The target is CHIT_2, a protein from Pancrustacea: MKTFIVVAAVLVAGASAQDSFKCPDDFGFYPHHISCDKYWKCDNNVAELKTCGNGLAFDASDSKFLTENCDYIHNVECGERSQLEPPISTPHCERLYGIFADDKKCDTFWNCWNGEASRYQCSPGLAYDREARVCMWADQVPECRNEGLNN

The starting binder is a 124-residue nanobody: EVQLVESGGGLVQPGGSLRLSCAASGRTFRLYPMGWYRQAPGKGRELVAGISPTGSRTGYADSVKGRFTISRDNAKNTLYLQMNSLRPEDTAVYYCAFLLLEPVGPGGLKLDYWGQGTLVTVSS

The predicted pose of the binder on its target:
Amino acid sequence: MKTFIVVAAVLVAGASAQDSFKCPDDFGFYPHHISCDKYWKCDNNVAELKTCGNGLAFDASDSKFLTENCDYIHNVECGERSQLEPPISTPHCERLYGIFADDKKCDTFWNCWNGEASRYQCSPGLAYDREARVCMWADQVPECRNEGLNN
Amino acid sequence: EVQLVESGGGLVQPGGSLRLSCAASGRTFRLYPMGWYRQAPGKGRELVAGISPTGSRTGYADSVKGRFTISRDNAKNTLYLQMNSLRPEDTAVYYCAFLLLEPVGPGGLKLDYWGQGTLVTVSS
Repeated sequence: MKTFIVVAAVLVAGASAQDSFKCPDDFGFYPHHISCDKYWKCDNNVAELKTCGNGLAFDASDSKFLTENCDYIHNVECGERSQLEPPISTPHCERLYGIFADDKKCDTFWNCWNGEASRYQCSPGLAYDREARVCMWADQVPECRNEGLNN
Repeated sequence: EVQLVESGGGLVQPGGSLRLSCAASGRTFRLYPMGWYRQAPGKGRELVAGISPTGSRTGYADSVKGRFTISRDNAKNTLYLQMNSLRPEDTAVYYCAFLLLEPVGPGGLKLDYWGQGTLVTVSS
């Protein structure tokens, strides 16, 4: 005899968690309460859940809620909105959108747009600093101290 | 609109000190790396110091390492450069910059915005 409680309540609760949102105004763009890459588009008082591209996040800085803006995650203050969609990766791109350090060369980083990677190289003597998100003097980037000039 | 206003330049004798400030306007200051550039007469512009968005990482050109200190106050949207042991070769117009990595089209990046600059003259 199998007991398969469906824990079903749990299982049925496995029906996707539906967010609901009551539009504060007849038109606007509002942050999702937990997900940094999701937002509510309100149009004619009807809320539609929207998701930014993979690697982008919704910029909630417009106090008038009139700007539909998804920007690179590092350009957005997510605050308590800690969730993101799982990564969708392509060669050199950990997510479809973003700026990523190269796995092997310290002087190289990739700009990813819809999964298409464009290669960039720091000036001679510099290396890409992942924390600063800028090229810095290679002997001053902790992850790259042993490489000096990149080849 | 993002604006950067440098101040604190002036005339100083060799061995002296100056502290440069850069007031930034705009809500994005704390999210971006910042830097100080300088341009001496007849030369190209060079980066002399850089700082991460939180201030946890800094870097310096060899010509200023040990003498200059970059810092930032994100609550005041202000970038600083403390310049000690100044030398005549430090004479230049100094600029602060946002070091922005933004796409400007397929395969392109926008790397920085400039302030208007402040003149530092080191002479006896």

The site combines a hydrophobic stretch of the target (I99, F109, Y128, V134, M136 and W137) with an acidic cluster (D129, E131 and E143) and another acid, E77. The nanobody's CDR1 loop lies by E77, CDR2 faces the cluster, CDR3 covers part of the hydrophobic surface, and the framework reaches W137. Residues are numbered sequentially along each chain, not by an antibody scheme.

All structures and outcomes here are computed predictions, and nothing has been measured in an assay. Each step mutates the template, the best binder so far, and is compared with it.

## Step 1: Position 57

What does R57->D do in CDR2?

Result: The variant scores far below the template. R57 forms salt bridges with the target's D129, E131 and E143, whereas the aspartate variant has no reliable pose. Placing a negative charge among these acids probably turns attraction into repulsion.

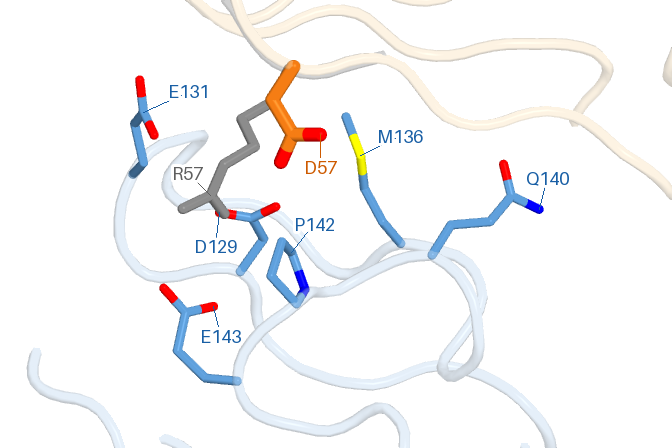
R57->D overlaid on the template's pose, with the old side chain gray, the new one orange, and target residues including D129, E131 and E143 blue. Dashes in these pictures mark polar contacts in a single prediction; the discussion ignores those that don't recur across predictions.

## Step 2: Position 53

How does P53->R fare in the same loop?

Result: It is predicted to weaken binding. P53 rests against the target's A132, and with arginine the binder's placement becomes uncertain. The loop may need proline's rigidity, or the target's nearby R133 may repel the new charge.

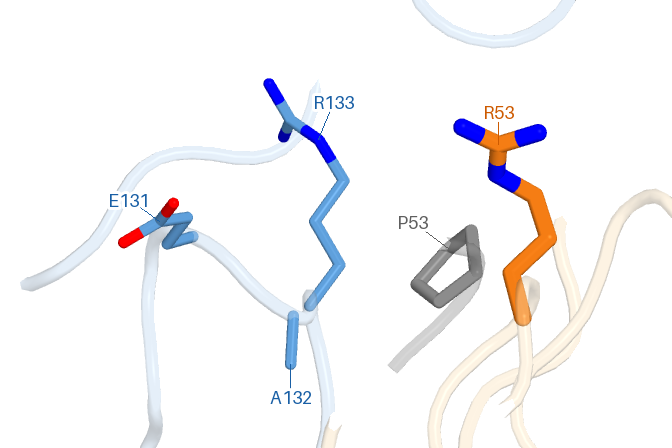
P53->R beside target residues E131, A132 and R133.

## Step 3: Position 99

What happens with L99->G in CDR3?

Result: The mutation is predicted to be very damaging. Leucine touches the target's V134, and no convincing complex emerges without it. Glycine removes a hydrophobic side chain and loosens the backbone, and either could be costly.

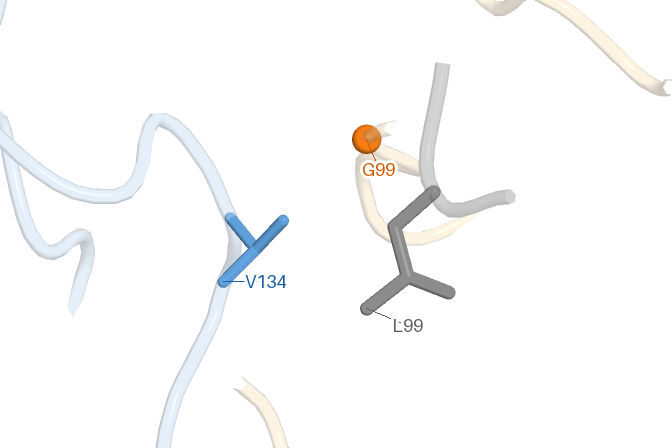
L99->G with the target's V134.

## Step 4: Positions 33 and 101

What comes of pairing P33->W in CDR1 with L101->D in CDR3?

Result: The pair is predicted to be tolerated, scoring about level with the template, which stays. Where P33 touches the target's V134, tryptophan also reaches A132 and M136. Aspartate keeps leucine's contacts with the target's I99 and Y128, adding a hydrogen bond to Y128 and a salt bridge with R133.

The binder also shifts, making new contacts elsewhere while its L31 and S52 lose some. Gains and losses may roughly cancel.

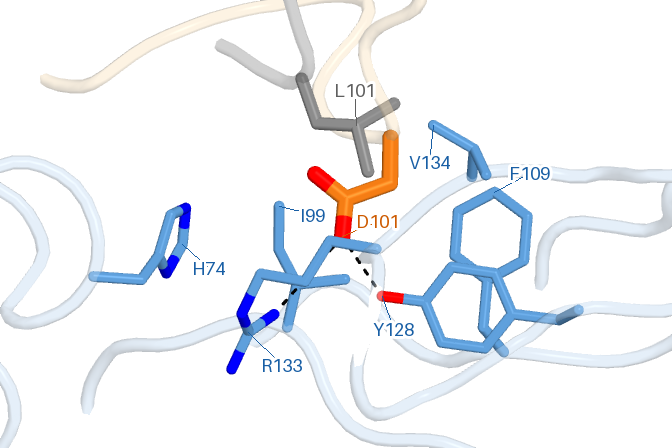
L101->D among target residues including I99, Y128 and R133.

## Step 5: Position 33

How does P33->K do alone?

Result: It scores far below the template. Proline sits on the target's V134, while the lysine variant cannot be placed with confidence. A positive charge plausibly fits poorly between that hydrophobic residue and the target's R133.

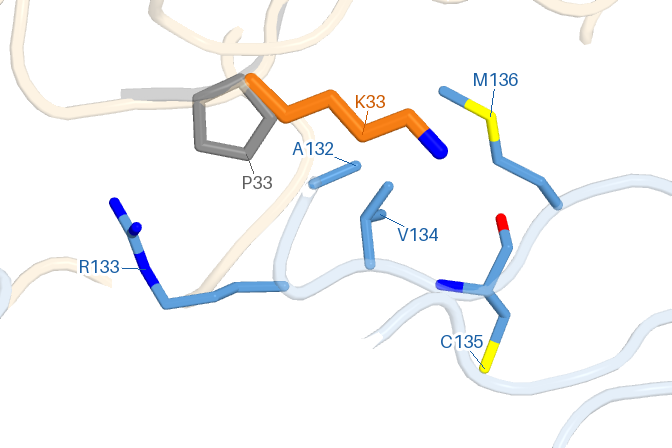
P33->K overlaid on the template's pose, near target residues A132 through M136.

## Step 6: Positions 31 and 101

What about L31->A in CDR1 together with L101->E in CDR3?

Result: Predicted binding weakens sharply, leaving no dependable pose. In the template, L31 lies against the target's V76 and E77, and L101 against I99 and Y128. Lost hydrophobic packing is a likely cause, though the two effects cannot be separated.

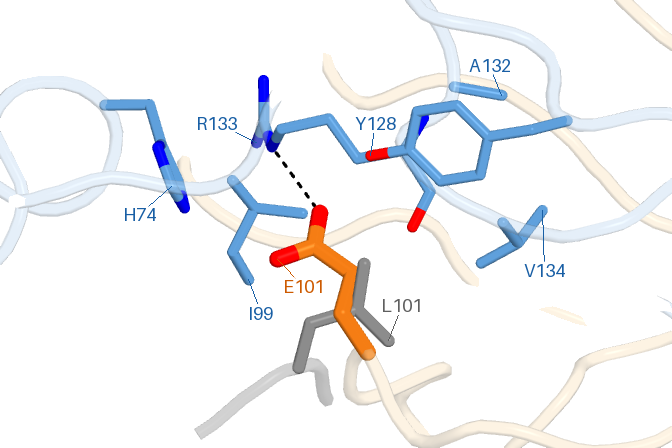
L101->E with target residues including I99, Y128 and R133.

## Step 7: Positions 32 and 108

What is the effect of Y32->E in CDR1 plus G108->N in CDR3?

Result: The pair scores below the template, with an uncertain pose. Y32 only grazes the target's N75, and G108 has no consistent partner, so direct contacts do not explain the drop.

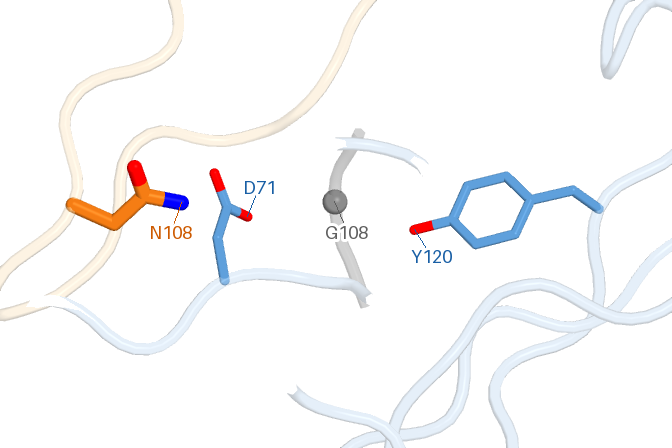
G108->N overlaid on the template's pose, with the target's D71 and Y120.

## Step 8: Position 31

Does L31->N change the picture in CDR1?

Result: It is predicted to be damaging. Leucine contacts the target's V76 and E77 while its backbone hydrogen-bonds to R133. The variant has no clear binding mode. Asparagine is similar in size but polar, which suggests that hydrophobic character matters here.

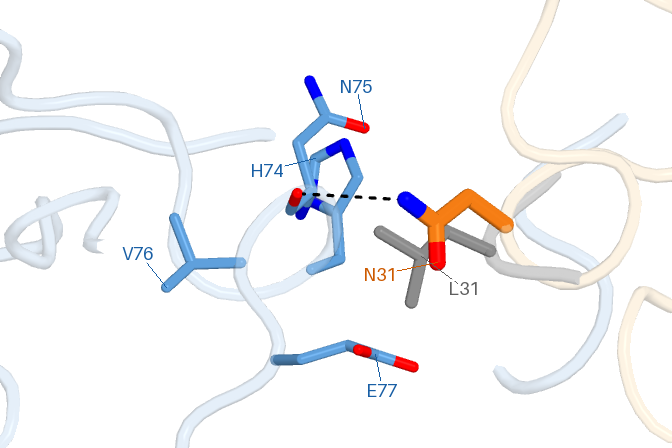
L31->N next to the target's H74, N75, V76 and E77.

## Step 9: Positions 56 and 57

How does CDR2 respond to S56->D with R57->K?

Result: The variant falls far below the template and lacks a trustworthy pose. S56 hydrogen-bonds to the target's E131, one of the acids that R57 pairs with. Aspartate may repel that cluster, and lysine, though positive, may not span it as arginine's broad guanidinium group does. Either mutation could be responsible.

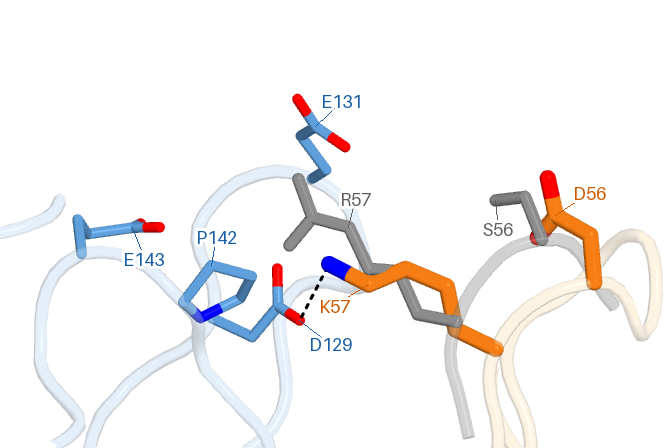
S56->D and R57->K facing the target's D129, E131, P142 and E143.

## Step 10: Position 33

What does P33->S do in CDR1?

Result: It is predicted to be advantageous, and this variant becomes the template. Proline's contact with the target's V134 gives way to a hydrogen bond from serine to the backbone of A132. The binder's T28 also settles against the target's E77. A small hydroxyl seems well suited to satisfying this stretch of target backbone without bringing in lysine's charge.

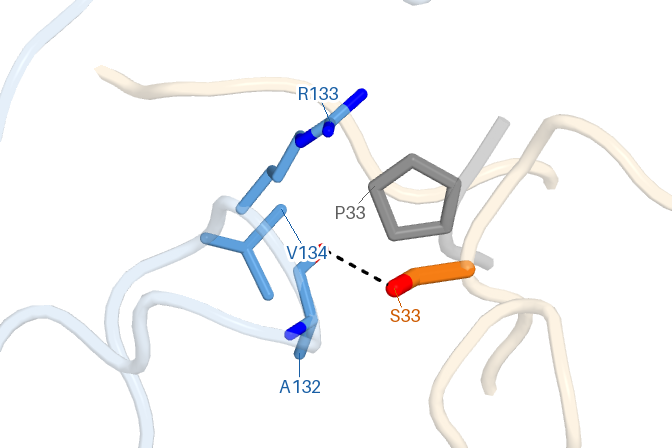
P33->S beside the target's A132, R133 and V134.

## Step 11: Positions 59 and 101

What follows from G59->S in CDR2 and L101->Y in CDR3?

Result: Together they are predicted to weaken binding greatly. Glycine only skims the target's M136, W137 and Q140, whereas serine packs against them and hydrogen-bonds to Q140 and the W137 backbone. Tyrosine retains most of leucine's partners and adds hydrogen bonds to the target's N75 and C135.

The binder's L31 loses touch with the target's V76, but the contacts offer no clear reason for so large a drop. More contacts need not mean a better design.

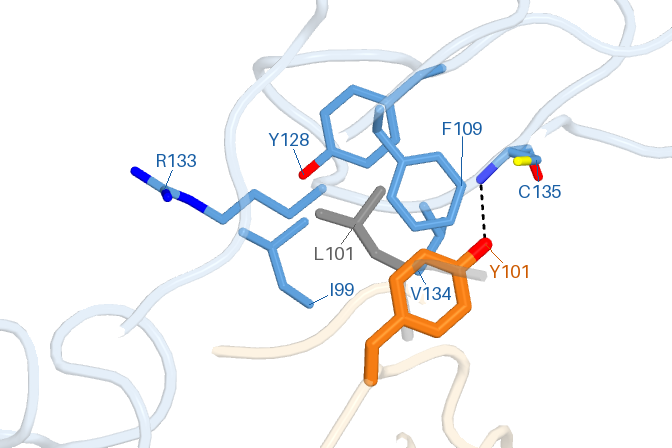
L101->Y, with the template overlaid on the new pose, among target residues including I99, F109, Y128 and C135.

## Step 12: Position 59

How does G59->N fare by itself?

Result: It scores far below the template. Like serine, asparagine turns glycine's faint contacts into packing with the target's M136, W137 and Q140, and bonds to the W137 backbone. Among other rearrangements, the binder's L47 trades its packing on W137 for a backbone hydrogen bond. A short polar group may not repay the cost of shedding water on this largely hydrophobic patch.

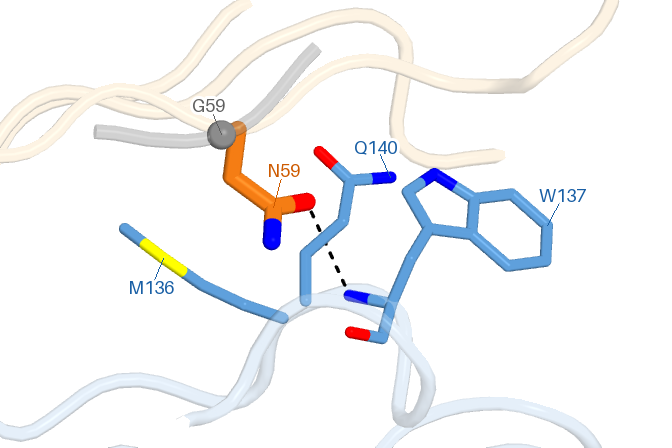
G59->N with the target's M136, W137 and Q140.

## Step 13: Positions 30 and 57

What if R30->D in CDR1 accompanies R57->K in CDR2?

Result: The combination is predicted to be highly damaging, and the binder finds no definite position. R30 forms a salt bridge with the target's E77, which aspartate would be expected to repel, and R57 engages the acidic cluster. Lysine again comes with a second mutation, so its own cost remains unknown.

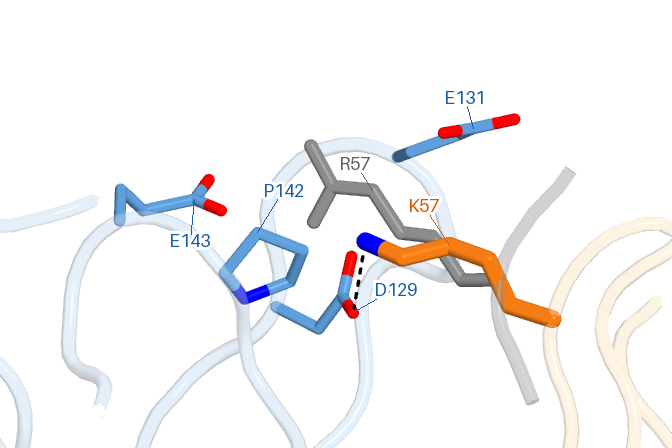
R57->K near the target's D129, E131, P142 and E143.

## Step 14: Positions 103 and 107

How do P103->L and G107->V affect CDR3?

Result: The pair scores above the template, and both mutations are carried forward. The old residues hardly reach the target. Leucine now lies against the target's I99, F109, N111 and Y120, and valine against F109 and Q121. Their backbones hydrogen-bond to Y120 and S123, respectively. Covering this aromatic surface with aliphatic side chains probably helps, though neither mutation can be credited alone.

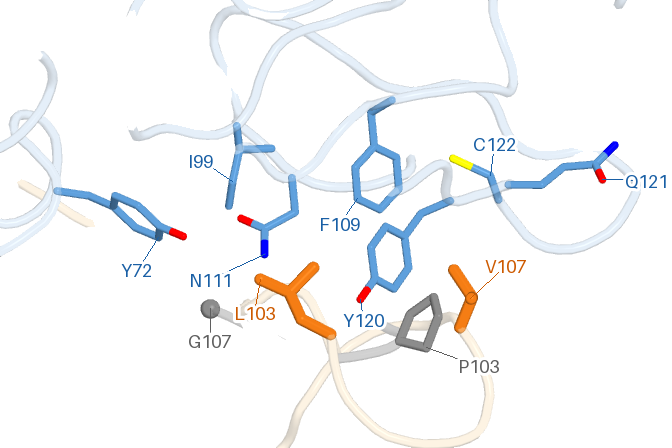
P103->L and G107->V with target residues including I99, F109, Y120 and Q121.

## Step 15: Position 28

What does T28->N do in CDR1?

Result: It is predicted to be tolerated but brings no clear gain, so the template stays. Both side chains merely brush the target's E77, as suits a position at the rim. The binder's L31 gains a backbone hydrogen bond to the target's R133 without evident benefit.

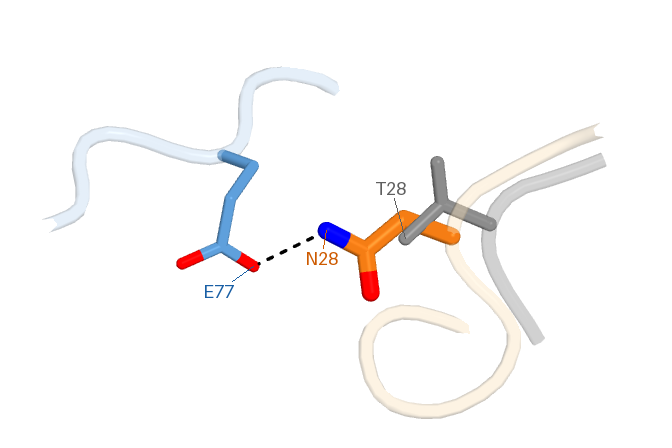
T28->N beside the target's E77.

## Step 16: Positions 33 and 109

What happens when S33->M in CDR1 joins L109->D in CDR3?

Result: The variant scores far below the template, with no credible pose. Methionine cannot make serine's hydrogen bond to the target's A132 backbone, and aspartate puts a charge where leucine meets the target's V134. Either change could account for the loss.

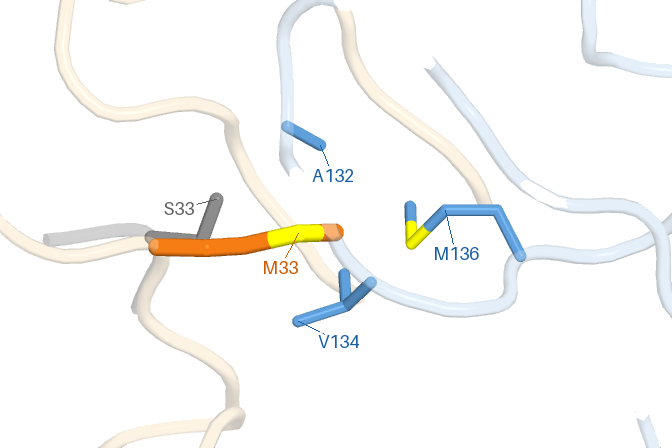
S33->M overlaid on the template's pose, near the target's A132, V134 and M136.

## Step 17: Position 31

How does L31->N behave on the current template?

Result: Once more it is predicted to weaken binding. This time there is a pose to inspect, in which leucine's packing on the target's E77 is replaced by a backbone hydrogen bond to R133. That bond apparently does not make up for the lost nonpolar surface.

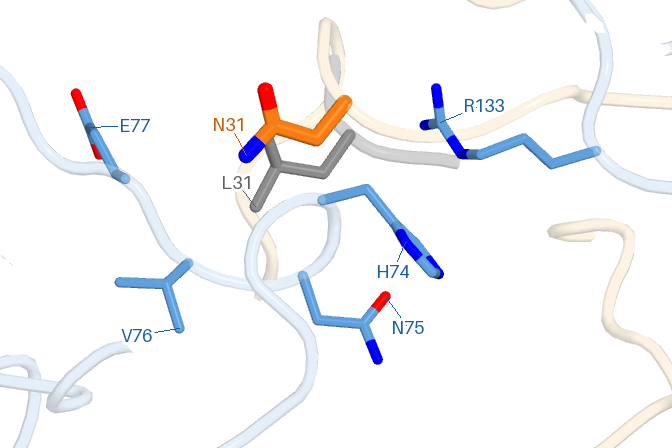
L31->N with target residues including V76, E77 and R133.

## Step 18: Position 59

What does G59->Y do in CDR2?

Result: It is predicted to strengthen binding and joins the template. Where glycine makes only glancing contact, tyrosine packs against the target's D129, A132, M136, W137 and Q140, and hydrogen-bonds to D129. The binder's L47 also gains contact with M136. Unlike serine or asparagine, tyrosine can cover the hydrophobic patch with a ring while its hydroxyl reaches an acid, which may explain the difference.

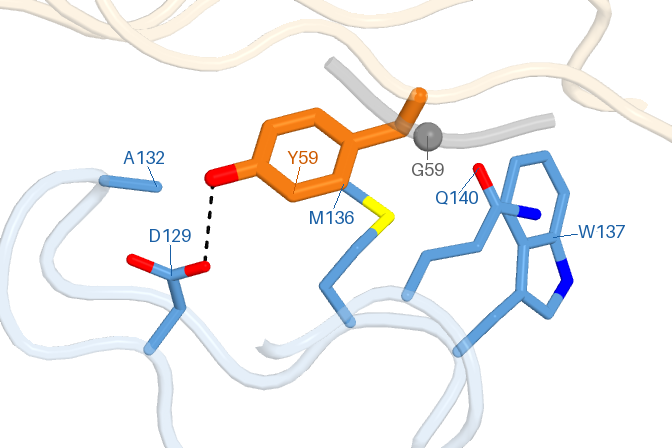
G59->Y among the target's D129, A132, M136, W137 and Q140.

## What this target wants

The best design carries P33->S, G59->Y, P103->L and G107->V. It scores far above the starting nanobody, and its interface is predicted with confidence.

Its sequence is: EVQLVESGGGLVQPGGSLRLSCAASGRTFRLYSMGWYRQAPGKGRELVAGISPTGSRTYYADSVKGRFTISRDNAKNTLYLQMNSLRPEDTAVYYCAFLLLELVGPVGLKLDYWGQGTLVTVSS

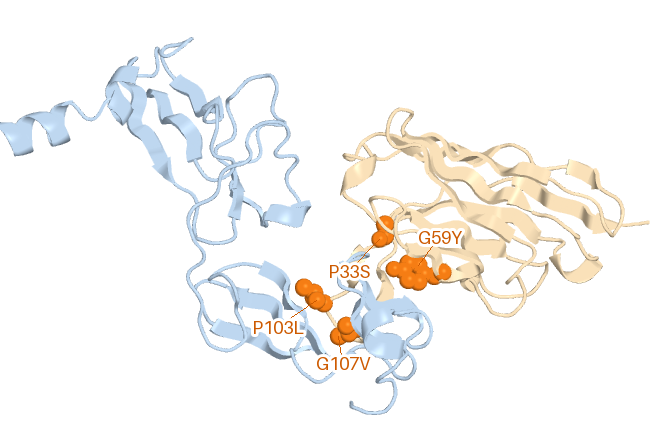
The final complex, with the target pale blue, the binder pale orange, and side chains that differ from the start as orange spheres.

Opposite the target's acids, the predictions favor positive charges and hydrogen-bond donors. The binder's R57 spans D129, E131 and E143, its S56 bonds to E131, and its R30 pairs with E77. Every variant with aspartate at one of these binder positions scores far lower, as do both pairs containing lysine at 57.

Over the target's I99, F109, Y120, Y128 and V134, they favor a hydrophobic CDR3, with leucines at 99, 101, 103 and 109 and valine at 107. Aspartate at 101 is tolerated in one shifted pose, alongside tryptophan at 33. In CDR1, leucine is preferred to asparagine at 31.

Around the target's A132 and M136, the favored side chains place a hydroxyl within reach of a partner: serine at binder position 33 for the A132 backbone, and tyrosine at 59 for D129. The predictions argue against lysine at 33, arginine in place of proline at 53, glycine at 99, and asparagine at 59, even though that asparagine adds contacts.